# Swapping residues in a nanobody against an SCP2 domain-containing protein

The target was an SCP2 domain-containing protein from Bacillaceae.

Target sequence: MLELLRVLVEEVNTRGHLASLLTNQLTVLLRSEEEEVILKIENGQLILNQNQEERVDVVISGKNPDLNKLVLGEIKLRTASKNNEIDLKSTMRASLLLESLFILAIPKQNQFIAG

Starting nanobody, numbered sequentially rather than by an antibody scheme: QVQLQESGGGLVQAGGSLRLSCAASGSIGRIIYMGWYRQAPGKQRELLASINEGGKTTYADSVKDRFTISRDNAKNTVYLQINSLKPEDTAVYYCNSIIEDAGGGFEMYWGQGTQVTVSS

Structure prediction before any mutation:
Amino acid sequence: MLELLRVLVEEVNTRGHLASLLTNQLTVLLRSEEEEVILKIENGQLILNQNQEERVDVVISGKNPDLNKLVLGEIKLRTASKNNEIDLKSTMRASLLLESLFILAIPKQNQFIAG
Amino acid sequence: QVQLQESGGGLVQAGGSLRLSCAASGSIGRIIYMGWYRQAPGKQRELLASINEGGKTTYADSVKDRFTISRDNAKNTVYLQINSLKPEDTAVYYCNSIIEDAGGGFEMYWGQGTQVTVSS
Repeated sequence: MLELLRVLVEEVNTRGHLASLLTNQLTVLLRSEEEEVILKIENGQLILNQNQEERVDVVISGKNPDLNKLVLGEIKLRTASKNNEIDLKSTMRASLLLESLFILAIPKQNQFIAG
Repeated sequence: QVQLQESGGGLVQAGGSLRLSCAASGSIGRIIYMGWYRQAPGKQRELLASINEGGKTTYADSVKDRFTISRDNAKNTVYLQINSLKPEDTAVYYCNSIIEDAGGGFEMYWGQGTQVTVSS
């Protein structure tokens, strides 16, 4: 999950192709059985950290393989939540934003090489 | 506003069992998740188990056969039954809770931790 999120953040921040999704602040906790990561929208950019946050806007929880598929855009956030593959706590607006972000951030034709 | 208090830690022989408890008190909103983490000296904190408000549980693969999380909603309390303990389970065990606030966001609370020591 963490390495895939690092690729996502680099693609979005470097290419700027999703800048219209990054206009408002958002703090997201992504949590699996092995990893816990904070993804933030701040000042028009994505930020990753593993530091403790006191408050988040969205909680995404699930098994690491399912979260990997989500970050790669292979499954849709709201569909995965409906099917109980992922547990999502979010406003509708934030969930739609994050679904678009995860689907569009990493081009599907690019080969991802896990480091 | 919210305080988490762990109990049930201690010294136990390998192969033994403990039941950890964590009670939430204070100005408690809607509890979305409760969970257990541990941290051994020199290691990063790791998630062991969590339970959501609907009772759905998640376990780390390393512990799923030995640990059981449960929740008493009436007491705002979460439990971790830890069985077949090994010396490598020695750590400080922390309770965590995620609680919805009035603004529709989520606040994260941590207990002070309880020491579990497993002797061989």

All structures and binding changes here were computed, not measured, and reflect how a structure prediction model rated each mutant's interface.

## 1. I32→K + E107→Y

In the starting nanobody, which served as the first template, I32 in CDR1 packed against target K89, and E107 in CDR3 grazed target E54 and R55. Predicted affinity was far lower after the swaps. K32 still lay against target K89 and Y107 rested on target R55, but binder Y33 lost its packing on target V59 and S61. Repulsion between the lysines was a plausible cause, although neither swap was tested alone.

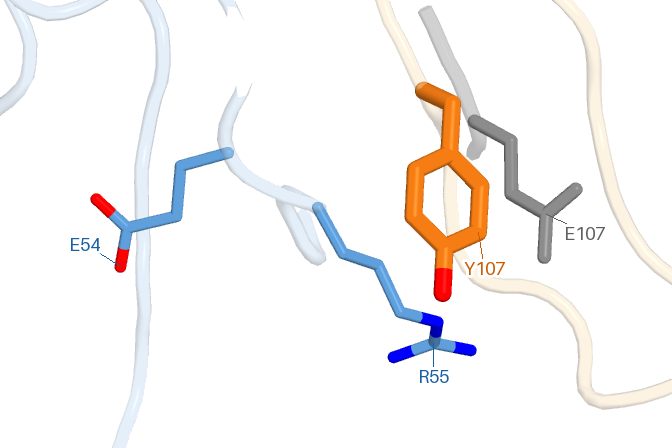
E107→Y beside target E54 and R55, with the old side chain in gray, the new one in orange and target residues in blue. In every panel, a dashed line is a polar contact in that particular model; a bond that most other predictions lack is treated as absent in the text.

## 2. F106→V

F106 in CDR3 made a backbone-to-backbone hydrogen bond with target V56 and lay across target D57, V58, V59 and K89. The predicted effect of valine was strongly negative. The model could no longer place the nanobody with confidence, which suggested that a short, branched side chain could not cover the surface that the ring had spanned.

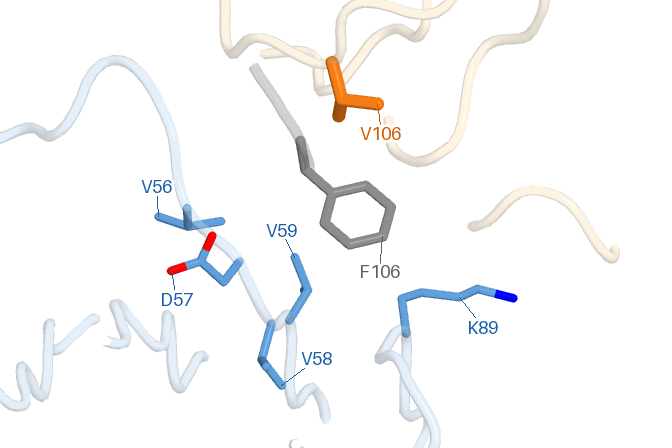
F106→V overlaid on the template's pose, with target V56, D57, V58, V59 and K89.

## 3. Y33→N + N52→R + E53→W + G105→V

Y33 in CDR1 touched target R31, V59, S61 and D87, hydrogen-bonding to the last. In CDR2, N52 also bonded to target D87 and E53 formed a salt bridge with target K89, while G105 in CDR3 brushed target R55 and V56. This mutant was a much poorer predicted binder. No reliable arrangement emerged, and with several polar contacts disturbed at once, no single swap could be blamed.

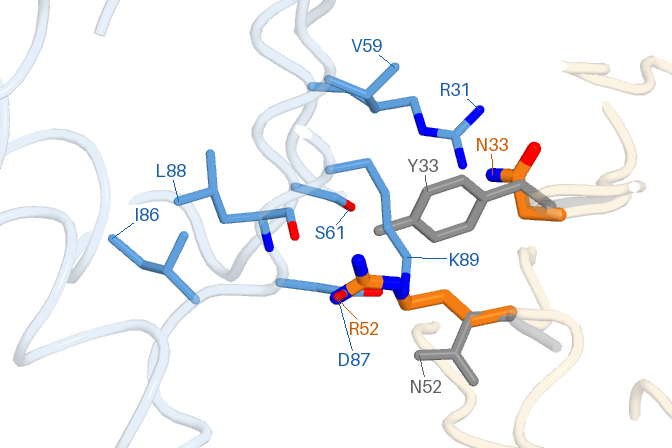
Y33→N + N52→R overlaid on the template's pose, near target R31, V59, S61, D87 and K89.

## 4. I32→R + Y33→W + K56→R + G103→L

In CDR1, I32 met target K89 and Y33 covered the patch around target R31 and D87. K56 in CDR2 hydrogen-bonded to the backbone of target N84, and G103 in CDR3 just reached target R55. Predicted binding was greatly reduced. The complex was too uncertain for contacts to be read, though added positive charge beside target K89 and extra bulk at binder position 33 were both suspects.

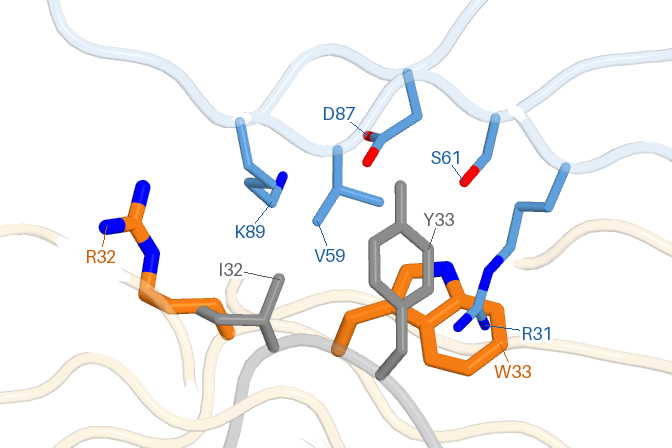
Y33→W + I32→R with target R31, V59, S61, D87 and K89.

## 5. Y59→N

Y59 in CDR2 made only glancing contact with target E33. With asparagine there, predicted binding was essentially unchanged, and the template was kept. N59 stayed just as marginal, so this side chain probably contributed little to the interface.

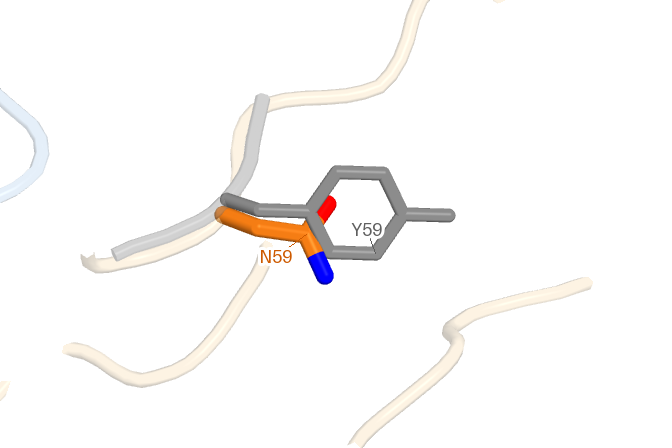
Y59→N, with no target residue close enough to be drawn.

## 6. G103→Q + F106→Y

Both swaps fell in CDR3, where G103 skimmed target R55 and F106 covered target D57, V58, V59 and K89. Their predicted effect was about neutral, and they were not adopted. Q103 still hardly reached the target. Y106 kept the backbone bond to target V56 and all the packing except that on target V58, so tyrosine appeared able to stand in for phenylalanine.

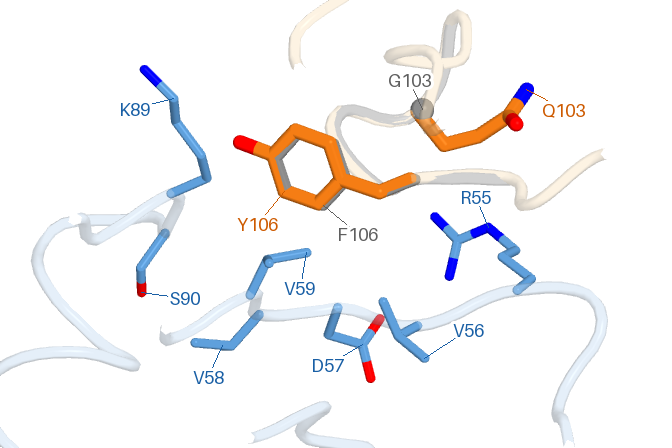
F106→Y + G103→Q with target R55 through V59, K89 and S90.

## 7. F106→Y

Here the only change was a hydroxyl added to binder F106, the ring lying between target D57 and K89. Predicted affinity stayed about the same, leaving the starting nanobody as the template. Y106 made the same contacts as in mutant 6, which argued against two opposing effects having cancelled there.

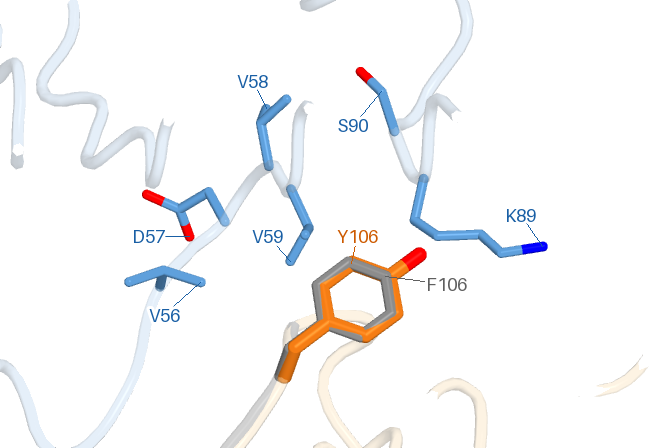
F106→Y with target V56 through V59, K89 and S90.

## 8. F106→Y + M108→Q

The same ring swap was paired with one at M108 in CDR3, which packed against target L29 and shared a backbone hydrogen bond with target E54. The pair was predicted to improve binding, and this mutant became the template.

Q108 kept the backbone bond and added hydrogen bonds to target N51 and the backbone of target E53. Packing on target L29 disappeared, as did framework contacts from L47 to target R31 and from W110 to target Q52. Since F106→Y alone had been neutral, the gain pointed to glutamine, whose amide probably suited this polar target loop better than methionine did.

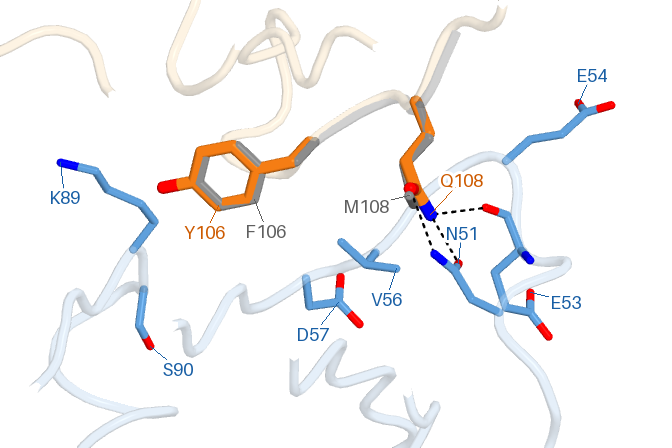
F106→Y + M108→Q with target N51, E53, E54, V56, D57 and K89.

## 9. Y33→W + E107→P

In the new template, binder Y33 packed against target R31, V59, S61 and D87 and hydrogen-bonded to the last two, while binder E107 leaned on target R55. The swaps were predicted to impair binding. W33 retained only the contact with target R31, and P107 stayed against target R55. New hydrogen bonds from binder Y37 and Q108 to target R31 did not compensate. The larger ring may have fitted poorly, or proline may have strained CDR3.

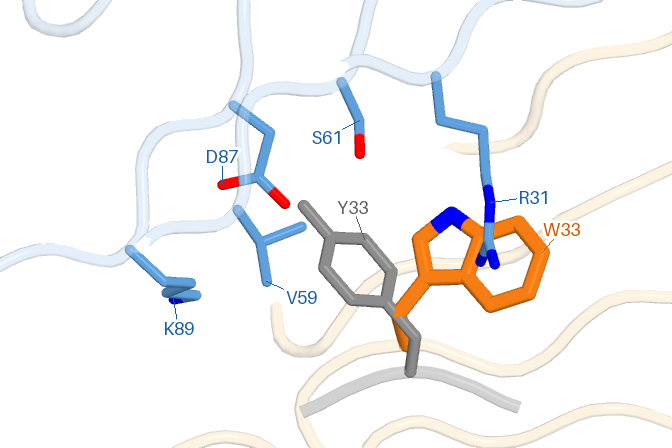
Y33→W with target R31, V59, S61, D87 and K89.

## 10. I32→V + E53→D

These swaps shortened two binder residues that met target K89, I32 through packing and E53 through a salt bridge. Predicted affinity was higher, and both were carried forward. V32 and D53 preserved those interactions, binder Y33 now reached target K89 too, and binder Y106 bonded to the backbone of target S90. Binder W110 regained target Q52, although Q108 lost its bond to target N51. Shorter side chains of the same character may have let the loops settle more closely around the lysine.

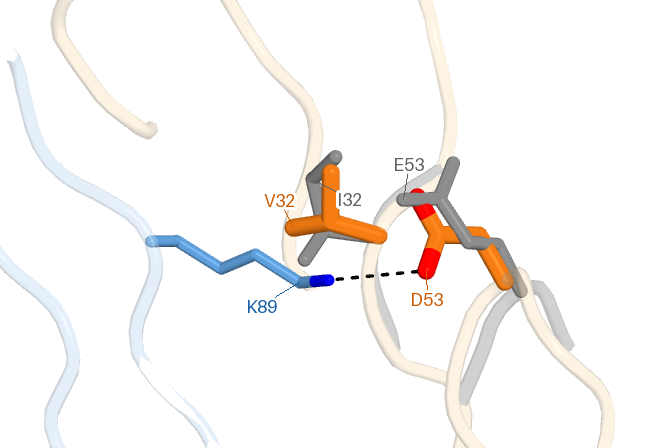
I32→V + E53→D with target K89.

## 11. Y33→I + Y106→A

Binder Y33 now spanned target R31, V59, S61, D87 and K89, and binder Y106 lay on target D57, V59 and K89. Replacing both rings had a large negative predicted effect. The nanobody moved to a different site, with I33 against target L21 and A106 making backbone hydrogen bonds to target K76 and E99. This probably reflected a loss of anchoring at the original site, consistent with mutant 2.

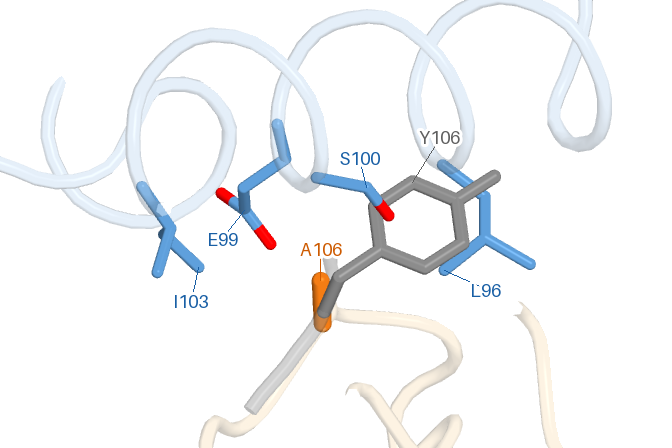
Y106→A with target L96, E99, S100 and I103, the template overlaid on the mutant's pose.

## 12. Y33→K + D101→F

Binder Y33 touched both target R31 and K89, and D101 in CDR3 formed a salt bridge with target R55. The result was a far poorer predicted binder, for which the model found no dependable placement. Charge offered a likely explanation, since one swap put a lysine between two positive target residues and the other removed an acidic partner from a third.

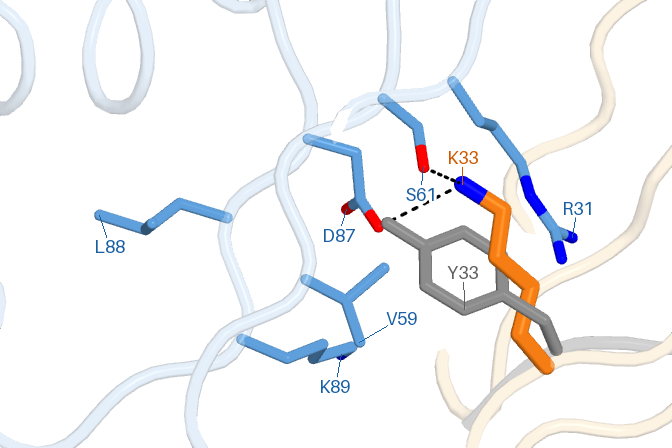
Y33→K with target R31, V59, S61, D87 and K89.

## 13. G104→D

G104 in CDR3 lay at the edge of contact with target R55, D57 and T91. Predicted binding was improved, and aspartate entered the template. D104 packed against target T91, while in the framework Y37 gained a hydrogen bond to target R31 and R45 gained one to the backbone of target N51. Binder Y106 slipped off target V59, and W110 off target Q52. The benefit belonged to this one swap, though it may have come partly through a small shift of the whole interface.

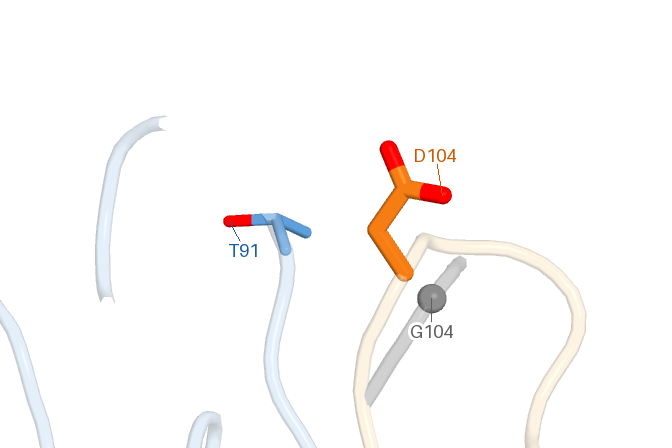
G104→D with target T91.

## 14. Y33→L + M34→D + D104→G + E107→N

In CDR1, Y33 held its broad patch and its hydrogen bond to target D87, whereas M34 had no consistent target contact. In CDR3, D104 rested on target T91 and E107 on target R55. The predicted effect was positive, so all four swaps went into the template, including the return to glycine.

L33 packed only against target R31, which D34 grazed, and G104 and N107 made only faint contacts. Binder N52 lost its hydrogen bond to target D87, but S50 gained one to target R31, and L47 settled against target R31 and E34. The interface seemed to have regrouped around that arginine, perhaps helped by the nearby negative charge of D34. No swap could be credited alone, but a ring at binder position 33 was evidently dispensable in this setting.

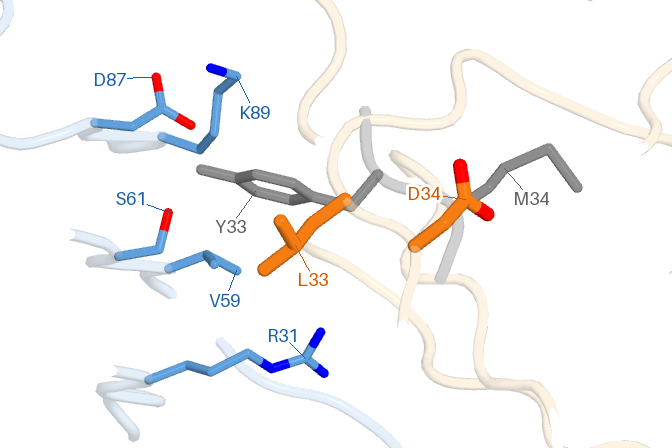
Y33→L + M34→D with target R31, V59, S61, D87 and K89.

## 15. L33→A + T58→S

Binder L33 lay against target R31, and T58 in CDR2 against target E33. Trimming both lowered predicted affinity. A33 and S58 scarcely reached those partners, binder S50 lost its bond to target R31, and binder L47 and A60 came away from target E34. The smaller side chains probably left too little surface to hold this side of the interface together.

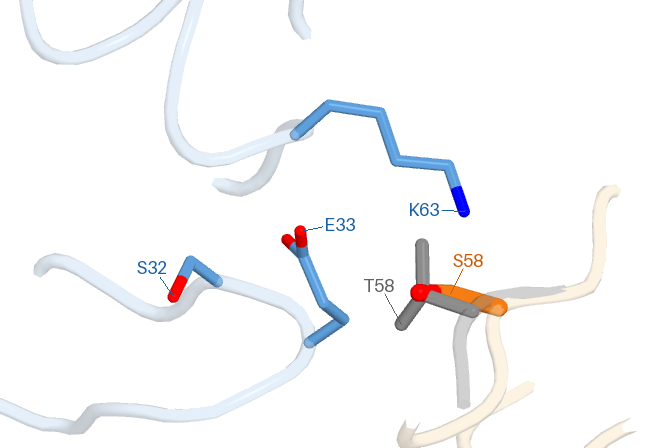
T58→S with target S32, E33 and K63.

## 16. T58→S + Y59→K + I98→S + Y106→E

In CDR2, T58 packed against target E33 and Y59 brushed it. In CDR3, I98 and Y106 both touched target V59, with the ring extending over target D57 and K89. Predicted binding fell sharply, and no trustworthy complex was obtained. A likely contributor was the loss of nonpolar cover over target V59, compounded by a new negative charge near target D57.

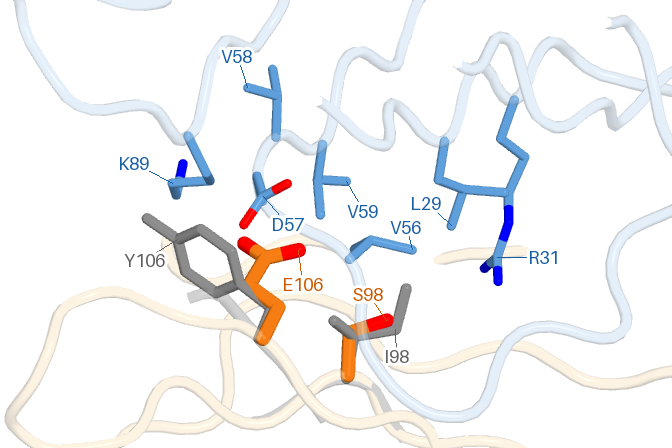
Y106→E + I98→S overlaid on the template's pose, with target L29, R31, D57, V59 and K89.

## 17. S50→I + Y106→W

S50 in CDR2 hydrogen-bonded to target R31, while binder Y106 sat on target D57, V59 and K89. Together the swaps were predicted to impair binding severely. I50 could not make the serine's bond, and packing on target E33 and E34 was lost. W106 kept the backbone bond but traded packing on target V59 for target V56. Either the missing hydroxyl at position 50 or the larger ring could have been responsible.

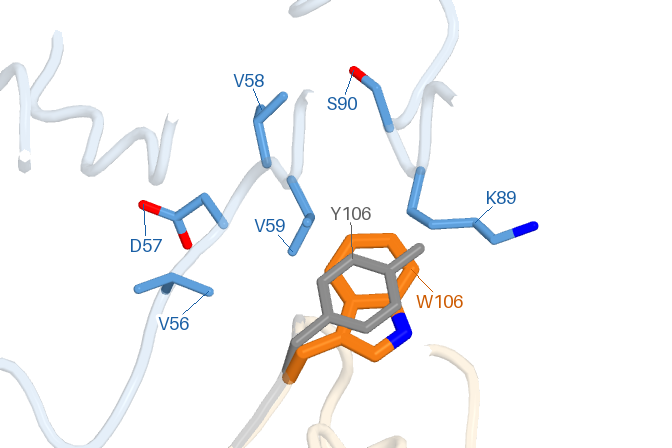
Y106→W with target V56 through V59, K89 and S90.

## 18. Y106→I + Q108→N

Binder Y106 and Q108 paired with the backbone of target V56 and E54, with the ring covering target D57, V59 and K89 and the amide bonding to target N51 and E53. Predicted affinity was much lower. Both backbone pairings survived, but I106 packed only against target V56 and K89, and N108 bonded to target N51 and the backbone of target Q52. The salt bridge to target K89 passed from binder D53 to E100. As in mutant 2, losing the ring was a plausible cause, although the shorter amide may also have mattered.

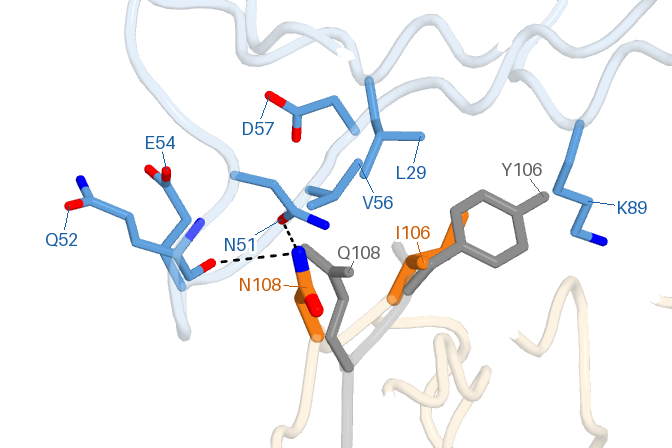
Y106→I + Q108→N with target N51, Q52, E54, V56, D57 and K89.

## 19. D34→E + S50→P + Y59→L + G103→F

Binder S50 hydrogen-bonded to target R31, whereas D34, Y59 and G103 only skirted target R31, E33 and R55, respectively. The predicted effect was strongly negative, and the template stood. P50 packed against target E33 instead, and the other three remained peripheral. Binder L47 and A60 left target E34, and Q108 exchanged its bond to target N51 for one to target R31. Proline may have distorted the strand as well as removing a hydroxyl, but its effect was not isolated.

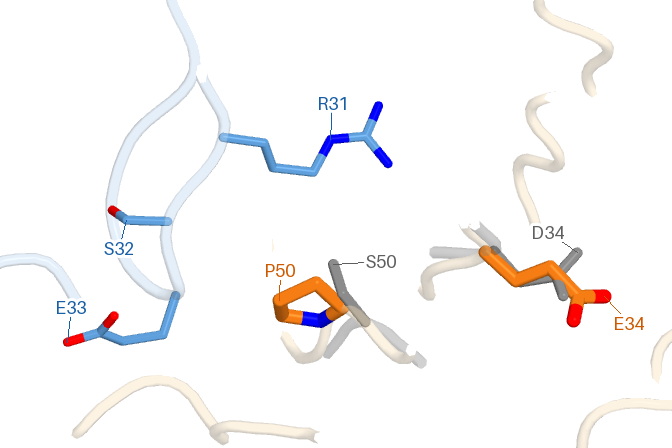
S50→P + D34→E with target R31, S32 and E33.

## The final design and what the predictions favored

The best design was mutant 14, a far better predicted binder than the starting nanobody, with a confidently modelled interface. It carried I32→V + Y33→L + M34→D + E53→D + F106→Y + E107→N + M108→Q.

Final sequence: QVQLQESGGGLVQAGGSLRLSCAASGSIGRIVLDGWYRQAPGKQRELLASINDGGKTTYADSVKDRFTISRDNAKNTVYLQINSLKPEDTAVYYCNSIIEDAGGGYNQYWGQGTQVTVSS

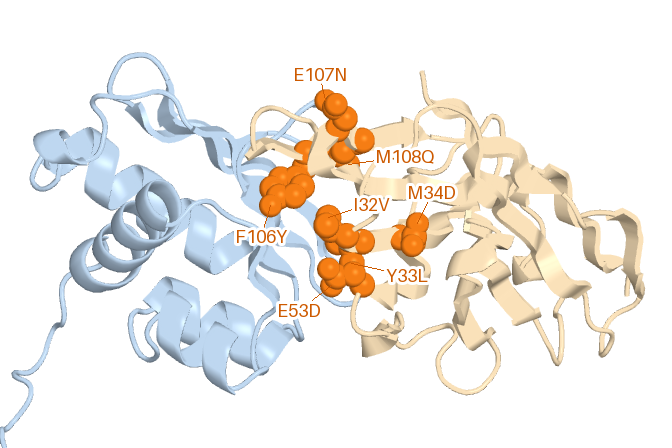
The whole final complex, with the target in pale blue, the binder in pale orange and side chains that differ from the start as orange spheres.

The predictions favored a CDR3 that paired with the backbone of target E54 and V56 and laid phenylalanine or tyrosine at position 106 across target D57, V59 and K89. Glutamine at binder position 108 suited the polar loop around target N51. Binder I98 against target V59 and D101 against target R55 completed this side, though neither was tested alone.

Elsewhere, the favored design surrounded two positive target residues. Target K89 was met by a compact nonpolar side chain at binder position 32 and a short acidic one at 53. Target R31 received packing from binder L33 and L47 and hydrogen bonds from Y37, S50 and N96, while binder T58 and A60 rested on target E33 and E34.

The clearest thing to avoid was anything but phenylalanine or tyrosine at binder position 106, since every mutant with another residue there had far lower predicted affinity. On weaker evidence, drawn from combined swaps, the predictions also disfavored positive charge at binder positions 32 and 33, tryptophan or alanine at 33, and loss of the small, hydrogen-bonding serine at 50.